# Fitting a nanobody to an acidic patch on a P-II protein

A glutamate juts from a helix at the center of this binding site, where all three loops of the starting nanobody reach it. It belongs to the target, a nitrogen regulatory protein of the P-II family from Thermodesulfobacteriota.

Target sequence: MDMYWVFYDAAYDEDVMETLEGCCVTGFTKWDRVLGKGPHAVPKMDNAVWPGYNCAVVVVALDEESAHLRASLLELRKKLGGRGMEIFRTGAERIEDEQV

Starting nanobody: EVQLLESGGGLVQAGDSLRLSCAASGRNFNFSAMGWFRQAPGKEREFVAAITRLLGKTYYADSVKGRFTISRDNAKNTVYLQMNSLKPEDTAIYYCAARRYYSGRDYGSEEKYDYWGQGTQVTVSS

In silico complex, binder last:
Amino acid sequence: MDMYWVFYDAAYDEDVMETLEGCCVTGFTKWDRVLGKGPHAVPKMDNAVWPGYNCAVVVVALDEESAHLRASLLELRKKLGGRGMEIFRTGAERIEDEQV
Amino acid sequence: EVQLLESGGGLVQAGDSLRLSCAASGRNFNFSAMGWFRQAPGKEREFVAAITRLLGKTYYADSVKGRFTISRDNAKNTVYLQMNSLKPEDTAIYYCAARRYYSGRDYGSEEKYDYWGQGTQVTVSS
């Protein structure tokens, strides 16, 4: 199972969320306003000095769904010219309750 | 502080065209979507059109499909509503609206828009 982290300019939120819906994502966690700095960008701190802010979304996908989600997110980032959208993937294991 | 400033309203004849503009200014004017609503005298405000910022996907009320076109200029933080083949039924105050985040595909829900302009009057005489 794969865990995807997507960080993006909040102005892209409609398009990112529509992309996730198009992949039939059944679950996600979203932060509407996150502050930070990419290694090659100015900070976004939602203030007069560093205006702007990002969204963040986490999606856990089963292996069957992961390839489609990855391809869809990469296609969207391509339309952005590779700016303002970071995608990370890691392996994940859901922690279940113990069974008797 | 964010402001939405509509312009381009006025009095026209049935069959005429008119173009409305809405410019966003202030901090955090990078909205994820912008749109237009209208309110005719004695009626509730209704959805007209919306557009997404990045891909420019558009949504229209059935009553205006084929006649109205929404567009945007992201460099100017401005959206436009081109209104063709105007009818007396299009007479209303037209409001620009913007939302900061995705809150569902229902772009017609007023409560999901964070910022509103003051409105511009469009009057279509027969």
């Amino acid at each position: 199972m794969d865990m995807y982290w997507v960080f993006y300019d909040a102005a892209y939120d409609e398009d990112v969320m529509e992309t996730l819906e198009g992949c039939c994502v059944t679950g996600f966690t979203k932060w509407d306003r996150v502050l930070g700095k990419g290694p090659h960008a100015v900070p976004k701190m939602d203030n007069a000095v560093w205006p702007g802010y990002n969204c963040a979304v986490v999606v856990v996908a089963l292996d069957e769904e992961s390839a489609h989600l990855r391809a869809s997110l990469l296609e969207l980032r391509k339309k952005l010219g590779g700016r303002g959208m970071e995608i990370f993937r890691t392996g994940a294991e859901r922690i279940e309750d113990e069974q008797v | 502080e964010v402001q939405l400033l509509e312009s381009g309203g006025g009095l026209v004849q049935a069959g005429d065209s008119l173009r409305l503009s809405c410019a966003a200014s202030g901090r955090n004017f990078n909205f994820s979507a912008m749109g237009w609503f209208r309110q005719a005298p004695g009626k509730e405000r209704e959805f007209v059109a919306a557009i997404t910022r990045l891909l420019g996907k558009t949504y229209y009320a059935d009553s205006v499909k084929g006649r109205f076109t929404i567009s945007r200029d992201n460099a100017k933080n401005t959206v436009y509503l081109q209104m063709n083949s105007l009818k007396p039924e299009d007479t209303a105050i037209y409001y620009c609206a913007a939302r900061r985040y995705y809150s569902g595909r229902d772009y017609g829900s007023e409560e999901k828009y964070d910022y509103w302009g003051q409105g511009t009057q469009v009057t279509v005489s027969s």

Every structure and binding effect described here is computed, not measured. Residues are numbered sequentially along each chain, without an antibody numbering scheme. Each round mutates the reference, meaning the best design so far.

## CDR3 and CDR2 along the acidic helix

What happens when Y102F removes a hydroxyl from CDR3? Predicted affinity is about the same, and the reference stays. The phenylalanine loses the hydrogen bond to target E21 but still lies against target D13, E14 and M17, with its backbone bonded to D13. The hydroxyl therefore seems dispensable.

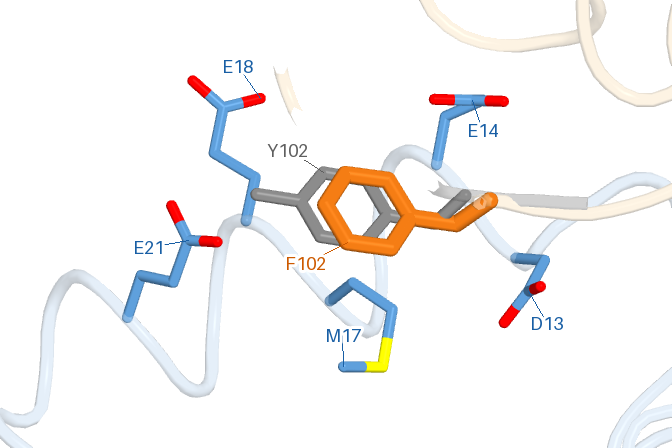
Y102F is shown with the old side chain in gray, the new one in orange, and target D13, E14, M17 and E21 in blue. In every panel, a dashed line is a polar contact in that particular model; only those that persist from model to model count as bonds in the text.

How does L54G, in CDR2, fare? It is predicted to bind far better and becomes the reference. The leucine rests on target Y12, D15 and L80, which glycine only grazes, while neighboring binder L55 gains contact with L80. Removing the side chain may let the loop settle more favorably.

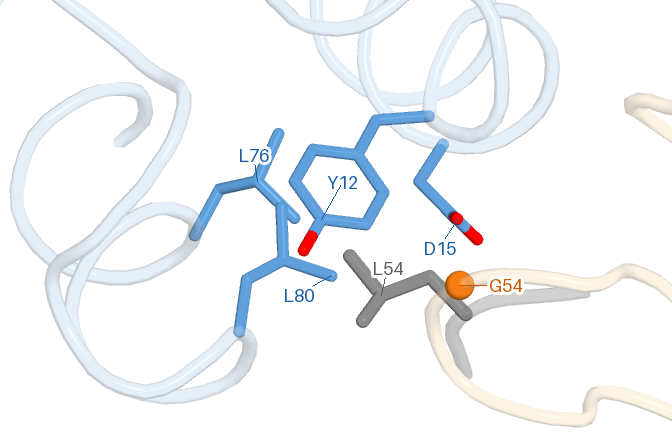
L54G is shown beside target Y12, D15, L76 and L80.

What if R100P, Y101W and Y102I rewrite a stretch of CDR3? Predicted affinity decreases sharply, and the set is dropped. In the reference, binder Y101 hydrogen-bonds to target D32 and Y53, and binder Y102 lies along the helix. The variant cannot be placed reliably. Proline may distort the loop, or the other side chains may fit poorly.

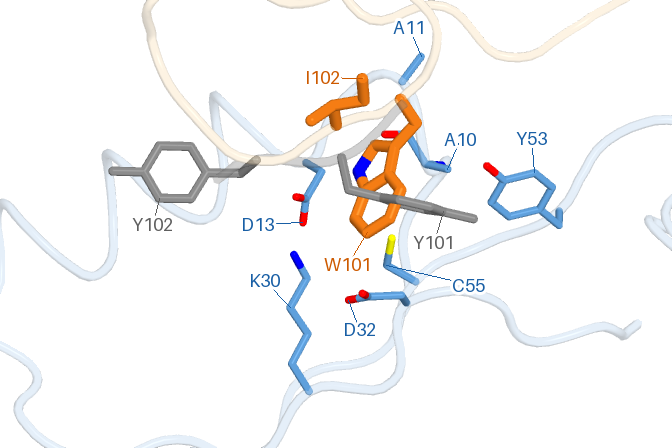
Y101W and Y102I are shown near target D13, K30, D32 and Y53.

## CDR1 and the surroundings of target E14

How do N28G and S32R in CDR1 combine with R105H in CDR3? The trio is predicted to be very damaging and is not kept. Binder R32 forms salt bridges with target D13 and D32, but approaches the positive target K30 and gives up serine's hydrogen bond to target E14. Binder G28 loses the bond to target D46, and binder H105 leaves target E18. These costs may together outweigh the new charge pairs.

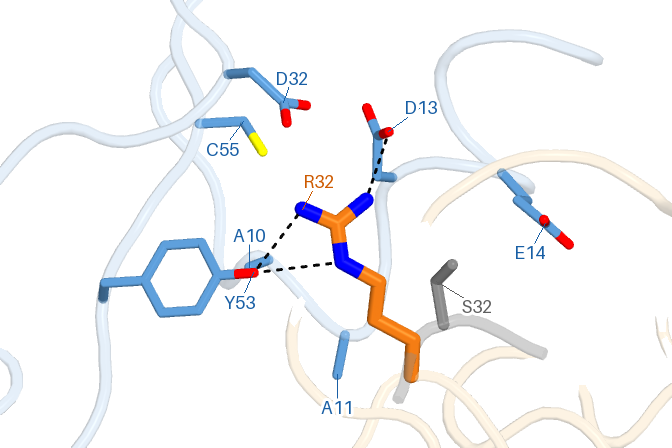
S32R is shown among target D13, E14, D32 and Y53.

What does the extra bulk of A33V do? The design is predicted to bind worse, so alanine stays. Both residues touch target E14, but with valine other contacts disappear, including the hydrogen bond from binder Y59 to target E18. The branched side chain may nudge the interface out of position.

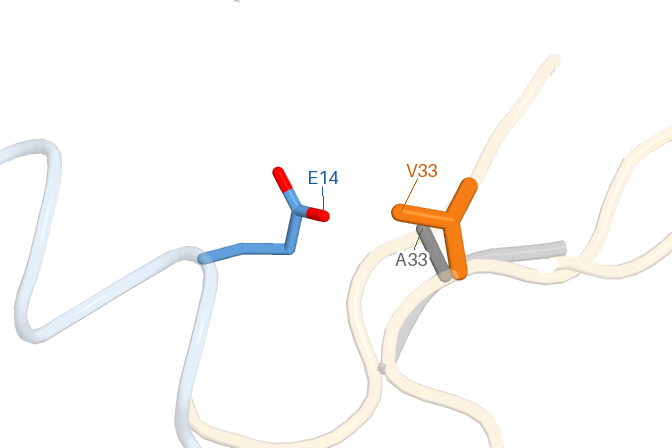
A33V is shown next to target E14.

What follows from T52V, Y102D and Y107E together? Predicted affinity falls steeply, and the reference stands. All three original residues touch target E14, and binder Y107 hydrogen-bonds to both E14 and target E18. No dependable binding geometry emerges for the variant. Replacing two rings with carboxylates beside an acidic helix plausibly costs contact and adds repulsion.

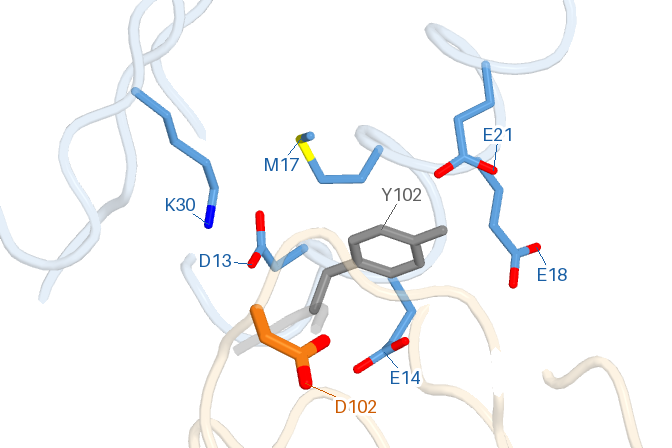
Y102D is laid onto the earlier design's pose, near target D13, E14, E18 and E21.

## The edges held by CDR3 and CDR2

What comes of the smaller ring in Y101H? The mutation is predicted to be advantageous and joins the reference. Histidine preserves the hydrogen bonds to target Y53 and the backbone of target D32, while trading contact with target C55 for target D13. A compact polar ring may suit this acidic corner, even though binder N28 loses its bond to target D46.

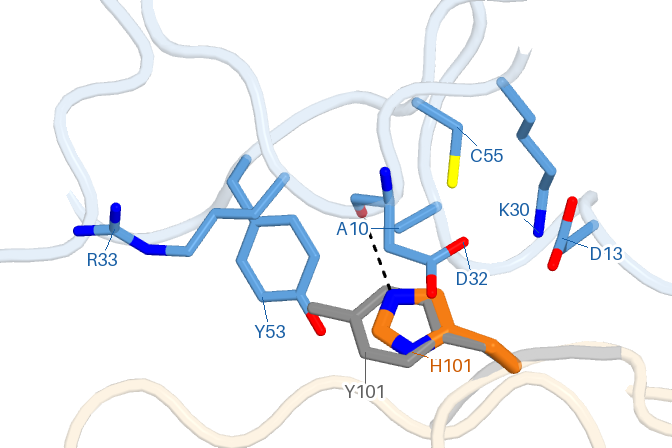
Y101H is shown with target D13, D32, Y53 and C55.

And a histidine in CDR2, through G54H? This variant is predicted to bind far worse, so glycine remains. The ring reaches target Y12 and L80, but binder L55 loses its backbone bond to target D15 and its contacts with target L76 and K79. Filling position 54 appears to displace its neighbor.

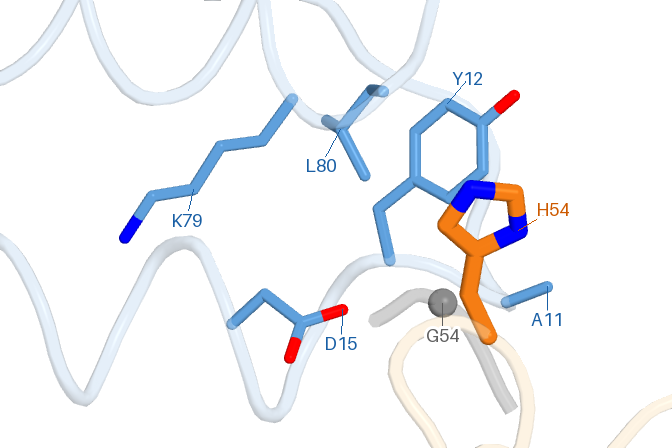
G54H is shown near target Y12, D15, K79 and L80.

Does removing a CDR3 charge with D106N matter? It is predicted to be tolerated, with no clear gain, and is not adopted. Neither residue makes lasting contact with the target, which probably explains the indifference.

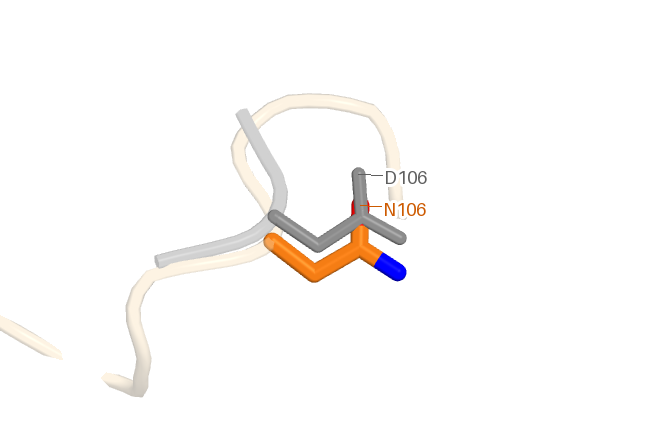
D106N is shown with no target residue close enough to draw.

## Across the loops, around target A11 to D15

What happens when F29T, R53G and R99E alter all three loops? Predicted affinity increases, and all three enter the reference. Binder position 29 stays off the target, and binder G53 retains little of arginine's contact with target A11. Binder E99 replaces a salt bridge to target E14 with a like-charge pairing. Binder N28 regains its bond to target D46, but other hydrogen bonds vanish. These contacts do not readily explain the gain, and no single mutation can claim it.

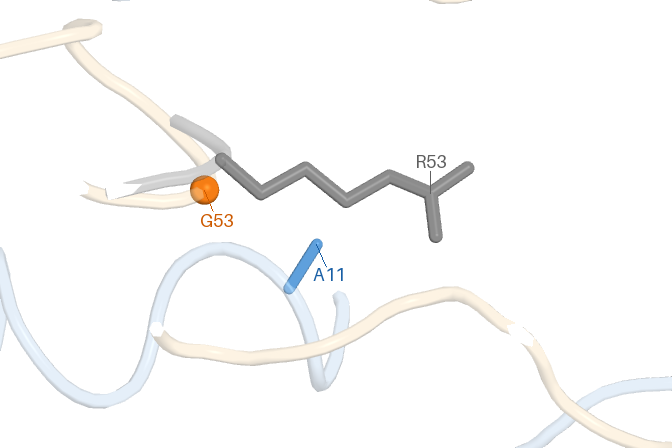
R53G is shown beside target A11.

How does S32R behave alone in this new reference? It is predicted to bind worse, and serine stays. Arginine again bridges to target D13 and D32 while sitting near target K30. Binder H101 loses contact with target D32, and binder Y59 loses its bond to target E18. Crowding and repulsion may cancel what the salt bridges offer.

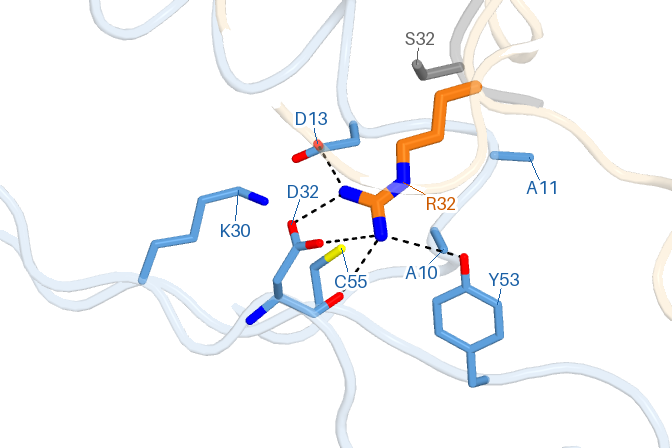
S32R is shown among target D13, K30, D32 and Y53.

What about R27S and N30G in CDR1 with L55R in CDR2? Predicted affinity decreases, and none is retained. The CDR1 changes thin out already modest contacts, including one with target A11. Binder R55 keeps the backbone bond to target D15, but abandons target L76 and L80 and brings positive charge near target K79. That patch probably prefers a hydrophobic partner, though this round does not isolate the effect.

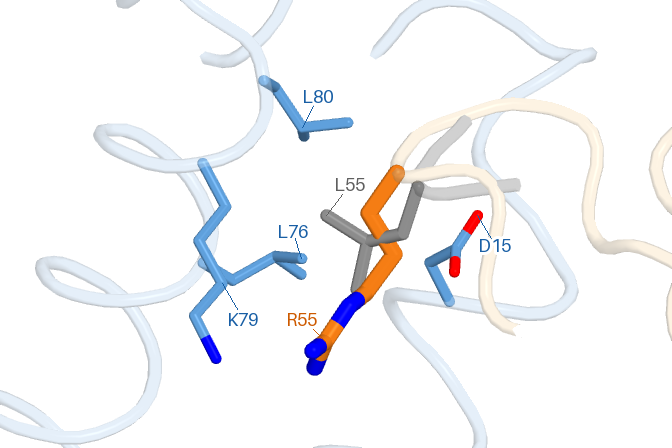
L55R is shown facing target D15, L76, K79 and L80.

Where do R27Y, Y102L and Y107F lead? The combination is predicted to be damaging and is set aside. Binder Y27 gains contact with the target loop around D46 and P51. However, binder L102 loses the hydrogen bond to target E21 and some contact with target D13, while binder F107 cannot hydrogen-bond to target E14 and E18. Since Y102F is tolerated, the ring at 102 or the hydroxyl at 107 may be the more important loss.

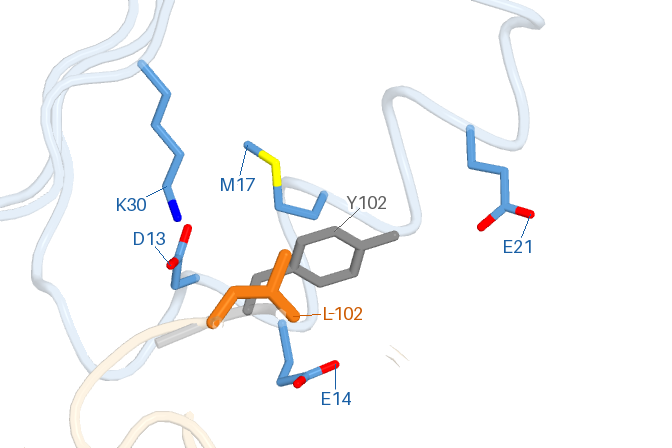
Y102L is shown against target D13, E14, M17 and E21.

## The CDR2 turn and nearby CDR1

What does a change as small as G54S do? Predicted affinity decreases greatly, so glycine is kept. In the current reference, the G54 backbone hydrogen-bonds to target D15 and to the backbone of target A11. Serine touches target Y12 but loses both bonds. The turn may need a closeness or backbone shape that glycine most easily allows.

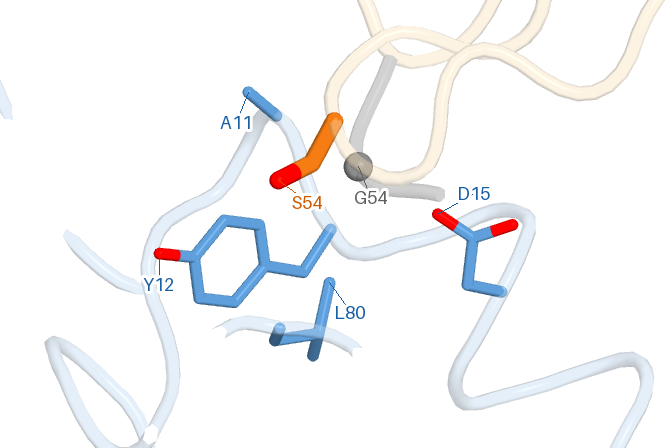
G54S is shown with target A11, Y12, D15 and L80.

How does G53K fare next door? The lysine variant is predicted to bind worse and is discarded. Its side chain rests on target A11, as the starting arginine does, but the backbone bond between binder G54 and A11 disappears. Close backbone approach seems more valuable here than side-chain contact.

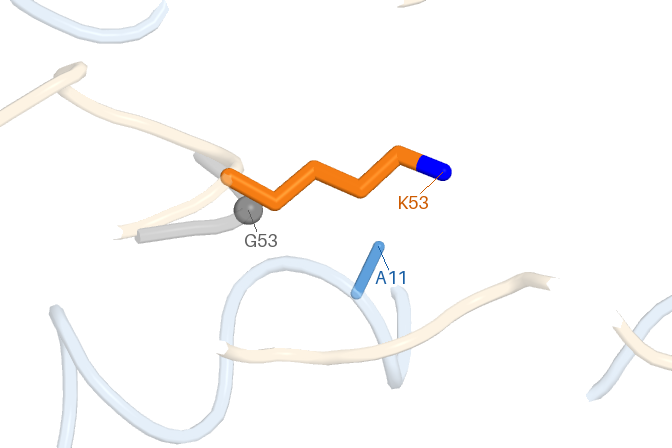
G53K is shown beside target A11.

What is the effect of shortening a CDR1 side chain with N30S? Predicted affinity is essentially unchanged, and the reference keeps asparagine. Serine only brushes target A11, and binder N28 loses contact with target Y53, suggesting that neither contact contributes much.

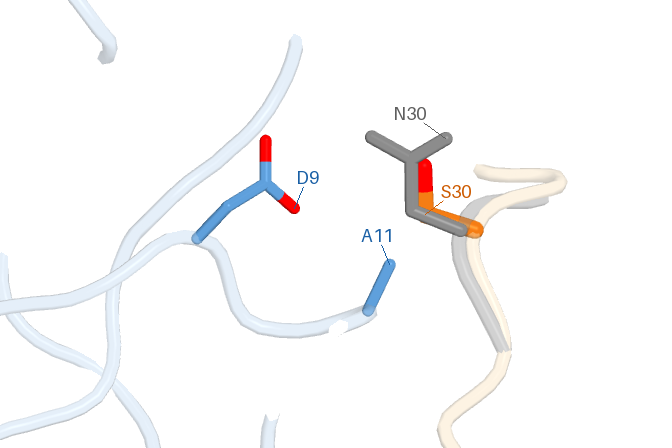
N30S is shown near target D9 and A11.

What if N28D accompanies two reversions, G54L and E99R? The design is predicted to bind far worse, leaving the reference in place. Its position on the target is too uncertain to read contacts from. Aspartate could repel target D46, the partner of binder N28, and leucine could disrupt the turn's backbone bonds. Any renewed attraction between binder R99 and target E14 apparently fails to compensate.

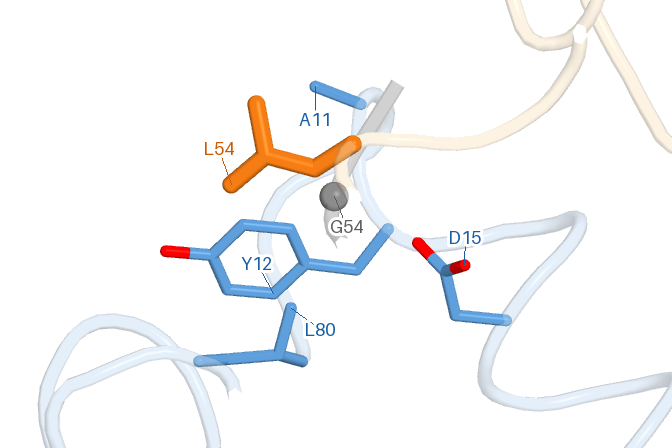
G54L is shown near target A11, Y12, D15 and L80.

## The whole interface

The best design carries F29T, R53G, L54G, R99E and Y101H. It is predicted to bind far better than the start, with a confidently modelled interface.

Final nanobody: EVQLLESGGGLVQAGDSLRLSCAASGRNTNFSAMGWFRQAPGKEREFVAAITGGLGKTYYADSVKGRFTISRDNAKNTVYLQMNSLKPEDTAIYYCAAERHYSGRDYGSEEKYDYWGQGTQVTVSS

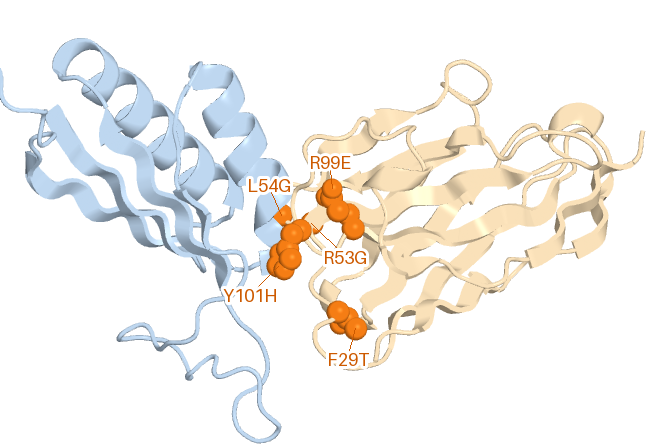
The final complex is shown with the target in pale blue, the binder in pale orange, and side chains that differ from the start as orange spheres.

The predictions favor a CDR2 turn that brings its backbone close to target A11 and D15. Glycine at binder position 54 is the clearest preference, and glycine also beats lysine at 53. Beside them, binder L55 supplies a hydrophobic side chain for target L76 and L80.

Along the acidic helix, the favored design offers rings and hydrogen-bond donors. Binder position 102 carries an aromatic ring over target D13, E14 and M17, with the hydroxyl optional. Binder Y107 and Y59 hydrogen-bond to the helix's glutamates, while binder K57 and K112 pair with target E18 and E14, respectively. Histidine is preferred to tyrosine at binder position 101, beside target D32 and Y53, and binder N28 reaches target D46.

The predictions argue against a side chain at binder position 54 and extra bulk at 32 or 33. Less certainly, because those mutations come in groups, they also disfavor arginine at 55 and acidic residues at 102 and 107. Although the site is acidic, adding salt bridges does not by itself raise predicted affinity, and a close fit of the loops appears to matter more.